Edits to an antibody Fv against Mu-like prophage protein gp16

Target, Mu-like prophage protein gp16 from Bacillota (possibly one domain of it): MKISYDQIKKIFALAREAGLDNEVLHELVTAVTGSESIKALTKRQGIRVIDRLNQILGHTTTADRATGKQVWQINKLAEELGWKDNPRRLRGFLENRQGVSHPRYLKFSQASDVIEALKAMKKRMQREAAGSGKTP

Starting Fv (heavy chain H:, light chain L:, each numbered sequentially): VH: EVQLVESGAEVKKPGSSVKVSCKASGYTIGTTPMHWVRQAPGQGLEWMGGILPVLDAIYYAQKFQGRVTITADESTSTAYMELSSLRSEDTAVYYCARRVNSKNIESGVWGQGTTVTVSS VL: QSALTQPASVSGSLGQSVTISCTGTSSYDIRNGRVSWYQQHPGKAPNLMIYESNRPSGVSNRFSGSKSGNTASLTISGLQAEDEADYYCSSSVGLRLWVFGGGTKLTVL

The predicted pose of the binder on its target:
């Protein structure tokens, strides 16, 4: 399958963000894929180039990302903690603990750690509000 | 302004090694190639190799393969060239250089050169 | 044995023009790379004069570069005393290869 137009646009955007000129970008593409032409890449090769550029930028790669279920669970727990109307609170929490600005940038293991931390906070909040209630 | 400042002159004995440093300011060494070029007295320019840190890519001229080691430390913006098993014919001025690119032909810049003298 | 061949010396009188050639060898075809020209005065680092056919700002329009077949040329018009220096051509292919000519000494008469 051929590289998509959206993948090509993303490659050039990420390269610009990383400060790579065209010569360096072509060297990266050749090193990752063996191909000299971005337009001649497969869709899978385009993913590999994008992942390498995200690694250079410190972003989470596709292979290492938190799952959609983990991201959903983090947002759900933040809502249950009363953070729905203050999205900066979740961002601050993630930045302080994991060095990322959004749940979508977490690695799988980071997301697991965040989920456990939020669960612990939720249990403490429920215990304090109930006075003597049982935790779920 | 882009600047490349090299370490001071060195006098070495045959069989020893030399390590020349090149500190960059005004640009990011991690994403831009850094090259090493030498010039023996009365002789021409000779490319030794280069490094592109972001890709962990290091290139050596065939003549120097096995004797030269090129490294970079992005945290200090410094590149290094180490030449081992020195001989008298390694007496030269050693330059670090950023090669020009088509988008910004003003980006080409050379260090001041480091004189390395190899003598008994 | 340089990958690129330059004449060892070239001379010209004040106000005249000179051309310095740079020819690929059997080991290196200059058509495959990007050509640069450097000026070097004694005791100084090389200074970029021409990249392909383009001049950096601060380089006089008296300097021009061209490439035809396996030969690149640097032309200096309106020769001045300060043009007396060594001149090197170079050619590069990506990041993996950078070769230099043997250099040409320009004497201004």
């Amino acid at each position: 399958m051929k590289i998509s137009y959206d993948q090509i646009k993303k490659i050039f955007a990420l390269a610009r963000e990383a400060g790579l000129d065209n010569e360096v970008l072509h060297e990266l593409v050749t090193a990752v894929t063996g191909s000299e032409s971005i337009k001649a890449l497969t869709k899978r090769q385009g993913i590999r180039v994008i992942d390498r550029l995200n690694q250079i930028l410190g972003h989470t790669t596709t292979a290492d990302r938190a799952t959609g279920k983990q991201v959903w669970q983090i947002n759900k727990l933040a809502e249950e903690l009363g953070w729905k109307d203050n999205p900066r609170r979740l961002r601050g929490f993630l930045e302080n603990r994991q060095g990322v600005s959004h749940p979508r940038y977490l690695k799988f293991s980071q997301a697991s750690d965040v989920i456990e931390a939020l669960k612990a906070m939720k249990k403490r909040m429920q215990r304090e509000a109930a006075g003597s209630g049982k935790t779920p | 302004e882009v600047q490349l400042v090299e370490s001071g002159a060195e006098v070495k004995k045959p069989g020893s090694s030399v390590k020349v440093s090149c500190k960059a300011s005004g640009y990011t060494i991690g994403t831009t190639p850094m090259h090493w070029v030498r010039q023996a007295p009365g002789q021409g320019l000779e490319w030794m190799g280069g490094i592109l840190p972001v890709l962990d890519a290091i290139y050596y001229a065939q003549k120097f393969q096995g004797r030269v080691t090129i490294t970079a430390d992005e945290s200090t913006s410094t590149a290094y060239m180490e030449l081992s098993s020195l001989r008298s014919e390694d007496t030269a001025v050693y330059y670090c250089a950023r090669r020009v690119n088509s988008k910004n032909i003003e980006s080409g810049v050379w260090g001041q050169g480091t004189t390395v003298t190899v003598s008994s | 044995q340089s990958a690129l061949t330059q004449p060892a010396s070239v001379s010209g009188s004040l106000g005249q023009s000179v051309t310095i050639s740079c020819t690929g060898t059997s080991s290196y075809d200059i058509r495959n790379g990007r050509v640069s020209w450097y000026q070097q005065h004694p005791g100084k680092a090389p200074n970029l004069m021409i990249y392909e056919s383009n001049r950096p700002s601060g380089v006089s329009n008296r300097f021009s570069g061209s490439k035809s077949g396996n030969t690149a040329s640097l032309t200096i018009s309106g020769l001045q005393a300060e043009d007396e220096a060594d001149y090197y051509c170079s050619s590069s292919v990506g990041l993996r290869l950078w070769v230099f000519g043997g250099g040409t000494k320009l004497t201004v008469l």

All structures and binding outcomes here come from computation, and none has been measured.

Step 1. H:Gly30Arg + H:Lys103Asp replaces a CDR-H1 glycine with no steady target contact and a CDR-H3 lysine that grazes target Asn22. Which word fits this variant's binding, stronger or weaker? Prediction: Much stronger, and it becomes the current lead. H:Arg30 hydrogen-bonds to the backbone of target Ile56. H:Asp103 rests against target Asp21 and Asn22, hydrogen-bonding to the latter's side chain and backbone. These bonds may outweigh the like charge near Asp21, though neither edit can be credited alone.

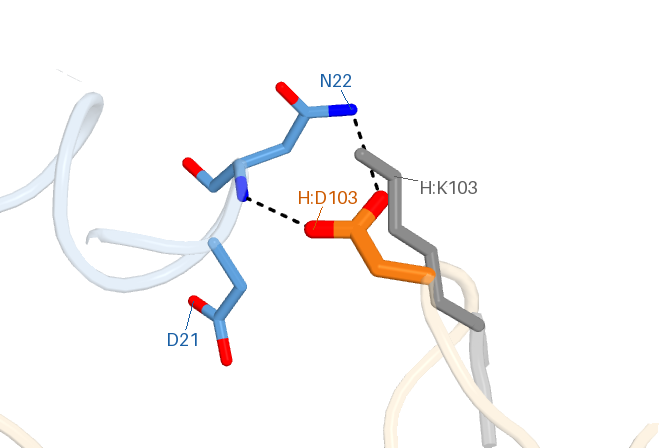
H:Lys103Asp beside target Asp21 and Asn22, with the old side chain gray, the new one orange and target residues blue. Here and below, any dashes link polar atoms that lie close in one sampled model; the discussion ignores those that don't recur across predictions.

Step 2. H:Thr31 in CDR-H1 lies against target Leu20, and L:Gly94 in CDR-L3 brushes target Glu23. What is H:Thr31Ser + L:Gly94His likely to do to binding? Prediction: Likely nothing, so the current lead stays. H:Ser31 only skims target Ala18, Gly19, Leu20 and Val24, while L:His94 still just reaches Glu23. The threonine's methyl group seems to matter little, unless the edits offset each other.

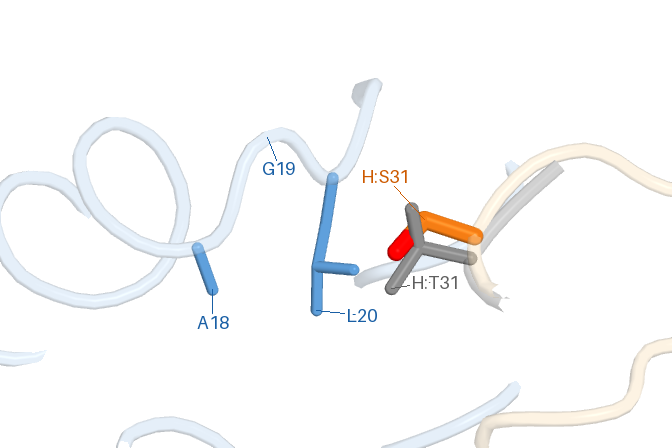
H:Thr31Ser with target Ala18, Gly19 and Leu20.

Step 3. L:Gly94Ala adds a methyl group to the glycine at the edge of target Glu23. Plainly, does it help or harm binding? Prediction: Neither, really, and the edit is not kept. The alanine makes glancing contact with target Glu23 and Glu27, probably burying too little surface to count.

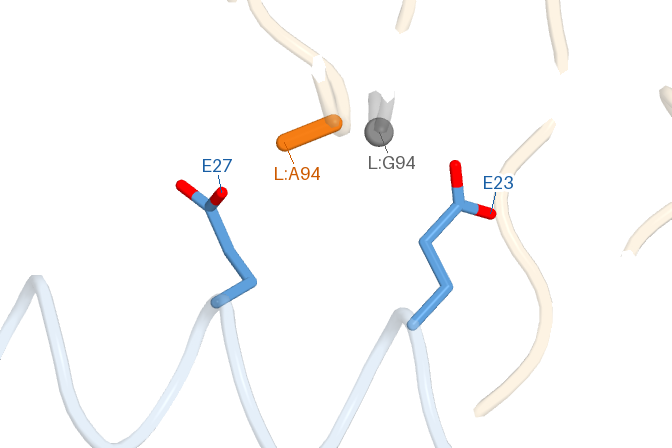
L:Gly94Ala with target Glu23 and Glu27.

Step 4. H:Leu55 in CDR-H2 sits against target Glu27 and Leu28, and H:Arg99 in CDR-H3 forms a salt bridge with target Glu23. Is binding stronger or weaker with H:Leu55Val + H:Arg99Tyr? Prediction: Much weaker, and both edits are dropped. H:Val55 meets target Leu28 and Ala31. H:Tyr99 hydrogen-bonds to target Asp21 and Glu23 and touches Val24, while L:Arg96 gains contact with target Glu27 and a salt bridge to Glu36. These gains apparently cannot replace the charge pair at Glu23, the leucine's reach, or both.

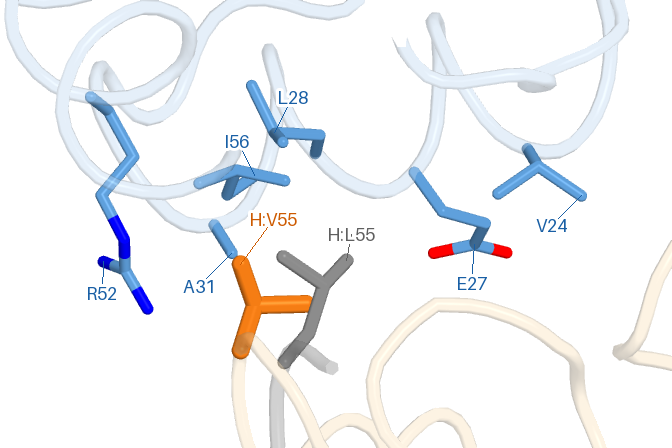
H:Leu55Val among target Val24, Glu27, Leu28, Ala31, Arg52 and Ile56.

Step 5. H:Tyr59 in CDR-H2 leans on target Glu27 and hydrogen-bonds to it. How is H:Tyr59Asn likely to affect binding? Prediction: Likely very little, and the current lead keeps its tyrosine. The shorter asparagine has no steady target contact, which suggests that the tyrosine's bond is dispensable, perhaps because other binder residues also engage Glu27.

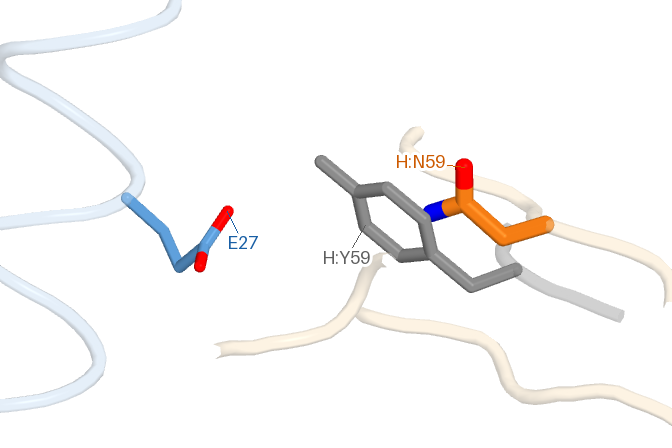
H:Tyr59Asn with target Glu27.

Step 6. H:Arg30Leu + H:Leu55Pro replaces the arginine bonded to the backbone of target Ile56 and the leucine against target Glu27 and Leu28. Does the pair help or harm binding? Prediction: It harms greatly, and the current lead stands. The model cannot place this variant reliably on the target, so there are no new contacts to interpret. Proline may distort CDR-H2, but its effect cannot be separated from that of the other edit.

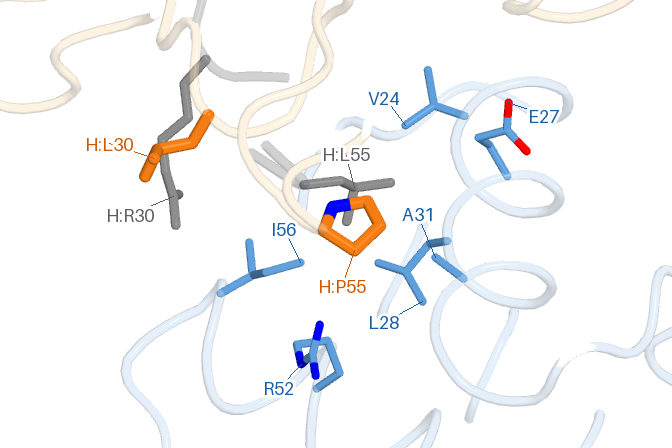
H:Arg30Leu + H:Leu55Pro, with target residues including Glu27, Leu28 and Ile56.

Step 7. H:Leu55Phe + H:Asp103Tyr puts aromatic rings in place of the leucine on target Glu27 and Leu28 and the aspartate on target Asp21 and Asn22. Stronger or weaker binding? Prediction: Far weaker, so neither edit is kept. H:Phe55 retains the leucine's partners and also reaches target Ile56. H:Tyr103 lies against target Leu20 and Asp21, without the hydrogen bonds to Asn22. Crowding by the phenylalanine or the loss of those bonds could be responsible.

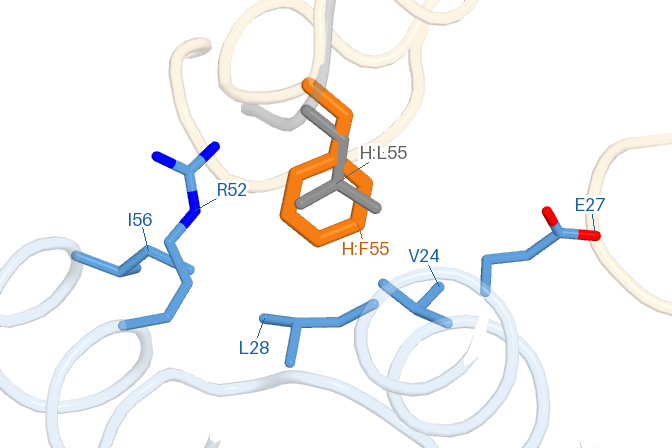
H:Leu55Phe among target Val24, Glu27, Leu28, Arg52 and Ile56.

Step 8. H:Leu55 contacts target Glu27 and Leu28, and L:Leu95 in CDR-L3 also rests on Glu27. What is H:Leu55Ile + L:Leu95Lys likely to do to binding? Prediction: Likely diminish it, leaving the current lead in place. H:Ile55 keeps the same partners, but L:Lys95 only grazes target Glu27, Thr30 and Glu36. A positive charge near these acids may be a poor trade for close packing, and isoleucine's different branching may also cost something.

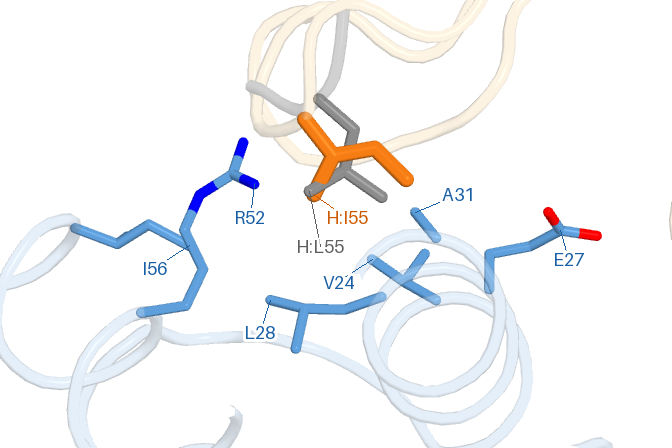
H:Leu55Ile among target Val24, Glu27, Leu28, Ala31, Arg52 and Ile56.

Step 9. L:Gly94Asn puts a small amide where glycine just reaches target Glu23. Put plainly, does it help or harm binding? Prediction: It helps, and this variant becomes the current lead. The asparagine has the same faint contact with Glu23, so the contacts do not explain the gain. An effect on the shape of CDR-L3 is one possibility.

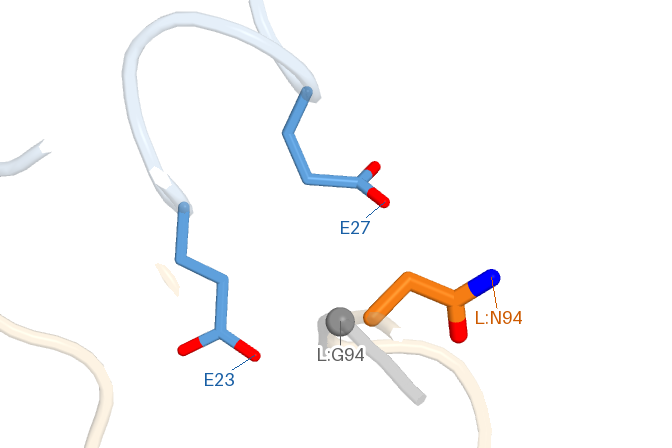
L:Gly94Asn with target Glu23 and Glu27.

Step 10. H:Thr31Asn + L:Asn94Ser changes the threonine against target Leu20 and the asparagine that brushes target Glu23. Pick the word for its binding: stronger or weaker? Prediction: Weaker, and the current lead is unchanged. H:Asn31 stays against Leu20 and adds a hydrogen bond to the backbone of target Ala18, while L:Ser94 still brushes Glu23. The contacts show no obvious loss, but step 9 suggests that giving up L:Asn94 contributes.

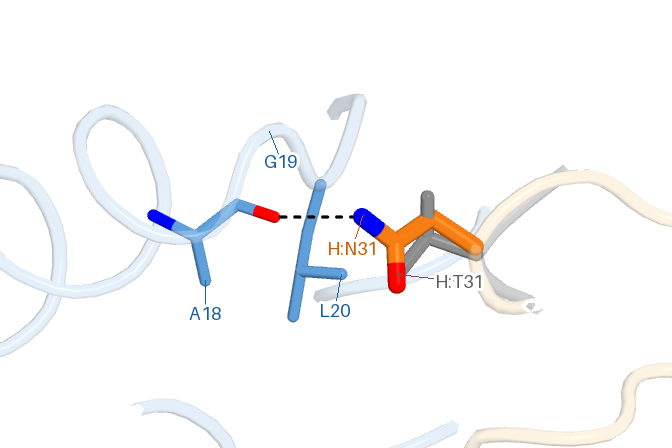
H:Thr31Asn with target Ala18, Gly19 and Leu20.

Step 11. H:Arg30 bonds to the backbone of target Ile56, and H:Asn101 in CDR-H3 touches and hydrogen-bonds to target Asp21. What is the likely effect of H:Arg30Phe + H:Asn101Gly on binding? Prediction: Likely none, and the edits are not carried forward. H:Gly101 has no steady contact, but H:Phe30 settles against target His59 and Thr60, and H:Glu74 gains a hydrogen bond to that histidine. The new contacts may balance the lost ones.

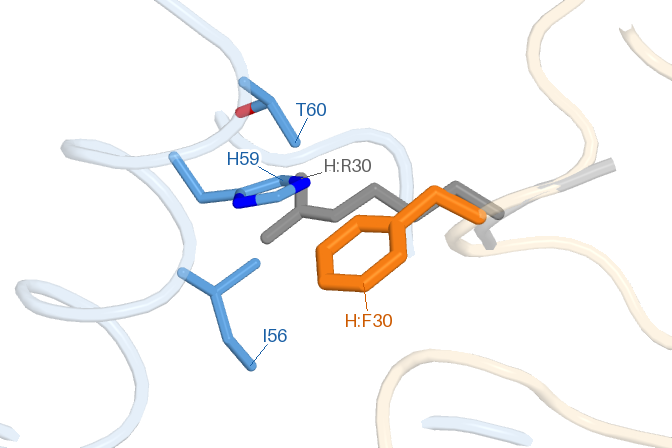
H:Arg30Phe with target Ile56, His59 and Thr60.

Step 12. H:Ile58 in CDR-H2 makes no lasting target contact, while L:Leu95 lies across target Glu23 and Glu27. Does H:Ile58Thr + L:Leu95Val help or harm binding? Prediction: It helps, and both edits join the current lead. L:Val95 keeps both partners and hydrogen-bonds to Glu23 through its own backbone, and L:Arg96 now presses against Glu27. The smaller side chain may let CDR-L3 sit closer. H:Thr58 also lacks steady contact, though an indirect contribution cannot be excluded.

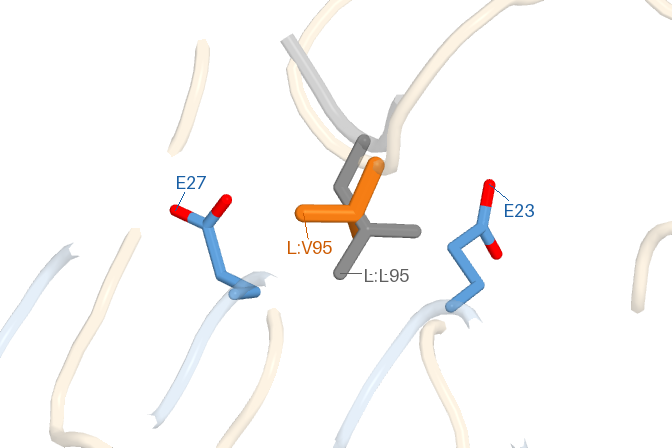
L:Leu95Val with target Glu23 and Glu27.

Step 13. L:Val93Ala trims a CDR-L3 residue that has no steady contact with the target. Is binding stronger or weaker? Prediction: Neither; it is about equal, and the valine stays. The alanine does not engage the target either, so this side chain probably has little direct role at the interface.

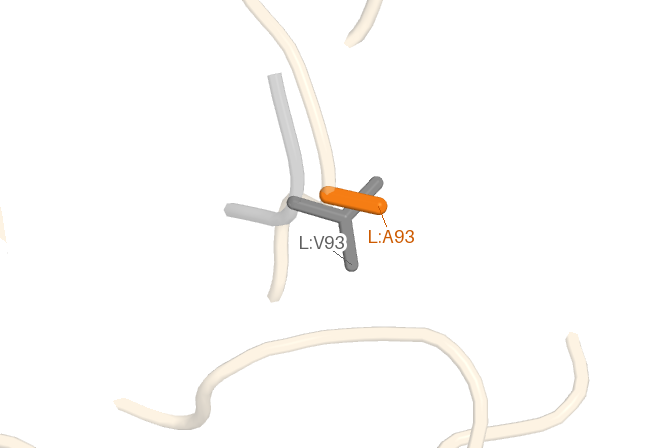
L:Val93Ala, with no target residue near enough to be drawn.

Step 14. H:Pro33 in CDR-H1 rests on target Val24, and L:Val95 covers target Glu23 and Glu27 with its backbone bonded to Glu23. What is H:Pro33Asn + L:Val95Arg likely to do to binding? Prediction: Likely diminish it sharply, so the current lead holds. H:Asn33 hydrogen-bonds to Glu27, L:Arg95 lies against target Glu23 and His26, and H:Asp103 gains contact with target Asn22. However, the backbone bond is gone, and Glu27 loses its salt bridge with L:Arg96 and its packing with H:Tyr59. One or both polar replacements seem to disrupt a close fit along this helix.

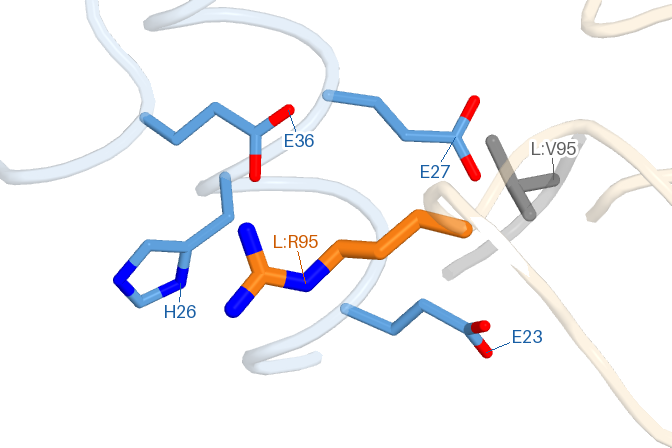
L:Val95Arg with target Glu23, His26, Glu27 and Glu36.

Step 15. H:Arg30Tyr exchanges the arginine bonded to the backbone of target Ile56 for an aromatic residue. Does that help or harm binding? Prediction: Neither, really, and the arginine is retained. H:Tyr30 lies against target His59 and Thr60, and H:Glu74 touches and hydrogen-bonds to the histidine, while H:Tyr59 loses its packing with target Glu27. As in step 11, a ring here seems to offer an alternative of similar worth.

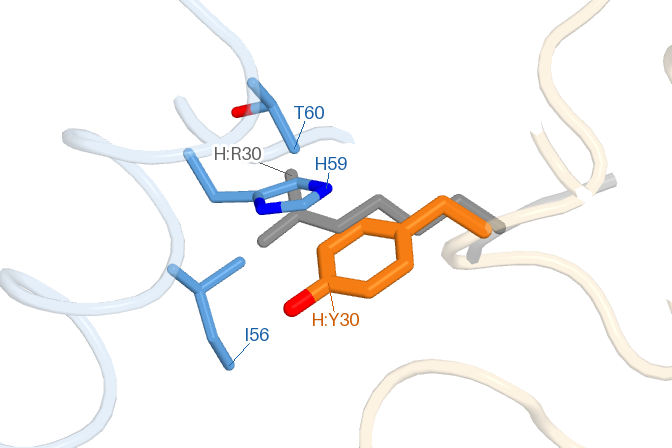
H:Arg30Tyr with target Ile56, His59 and Thr60.

Step 16. H:Arg99Tyr + L:Val95Asn replaces the arginine paired with target Glu23 and the valine that spans target Glu23 and Glu27. Which describes its binding, stronger or weaker? Prediction: Much weaker, and neither edit is kept. The binder shifts on the target, and H:Tyr99 has no steady contact. L:Asn95 touches Glu27 and bonds to it through side chain and backbone, but that glutamate loses its packing with H:Tyr59 and L:Arg96 and its salt bridge to the latter. Neutral hydrogen bonds probably cannot stand in for the lost charge pairs.

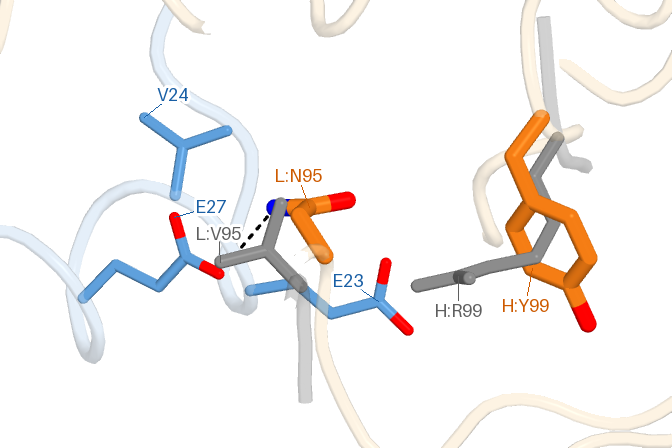
H:Arg99Tyr + L:Val95Asn with target Glu23, Val24 and Glu27.

The best design overall is the lead from step 12, predicted to bind far better than the start. It carries H:Gly30Arg + H:Ile58Thr + H:Lys103Asp + L:Gly94Asn + L:Leu95Val.

Its sequence: VH: EVQLVESGAEVKKPGSSVKVSCKASGYTIRTTPMHWVRQAPGQGLEWMGGILPVLDATYYAQKFQGRVTITADESTSTAYMELSSLRSEDTAVYYCARRVNSDNIESGVWGQGTTVTVSS VL: QSALTQPASVSGSLGQSVTISCTGTSSYDIRNGRVSWYQQHPGKAPNLMIYESNRPSGVSNRFSGSKSGNTASLTISGLQAEDEADYYCSSSVNVRLWVFGGGTKLTVL

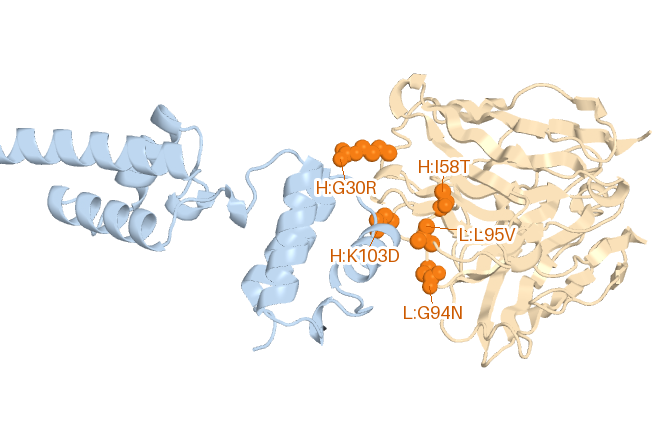
The whole final complex, with the target pale blue, the binder pale orange and side chains that differ from the start as orange spheres.

The predictions favor a binder that meets the target's acidic helix with arginines and compact nonpolar side chains. H:Arg99 pairs with target Glu23 and L:Arg96 with Glu27. H:Pro33 and H:Leu52 cover target Val24, H:Leu55 meets Glu27 and Leu28, and H:Val54 touches Ile56 while its backbone bonds to Arg52. Of these, H:Leu52, H:Val54 and L:Arg96 are never edited, so their importance is inferred from modelled contacts.

In CDR-L3, the predictions favor asparagine at L:94 and, alongside H:Thr58, valine at L:95. They also favor H:Arg30 together with H:Asp103, although tyrosine serves about equally at H:30, and the aspartate's only steady contact in the final model is target Asp21. H:Tyr59 and L:Val93 each tolerate the smaller residue tried.

The changes to avoid are replacing H:Leu55, exchanging H:Arg99 for tyrosine, and putting polar or charged residues at H:33 or L:95. Each appears only in paired edits, so its individual cost is uncertain, but every variant carrying one is predicted to bind more weakly.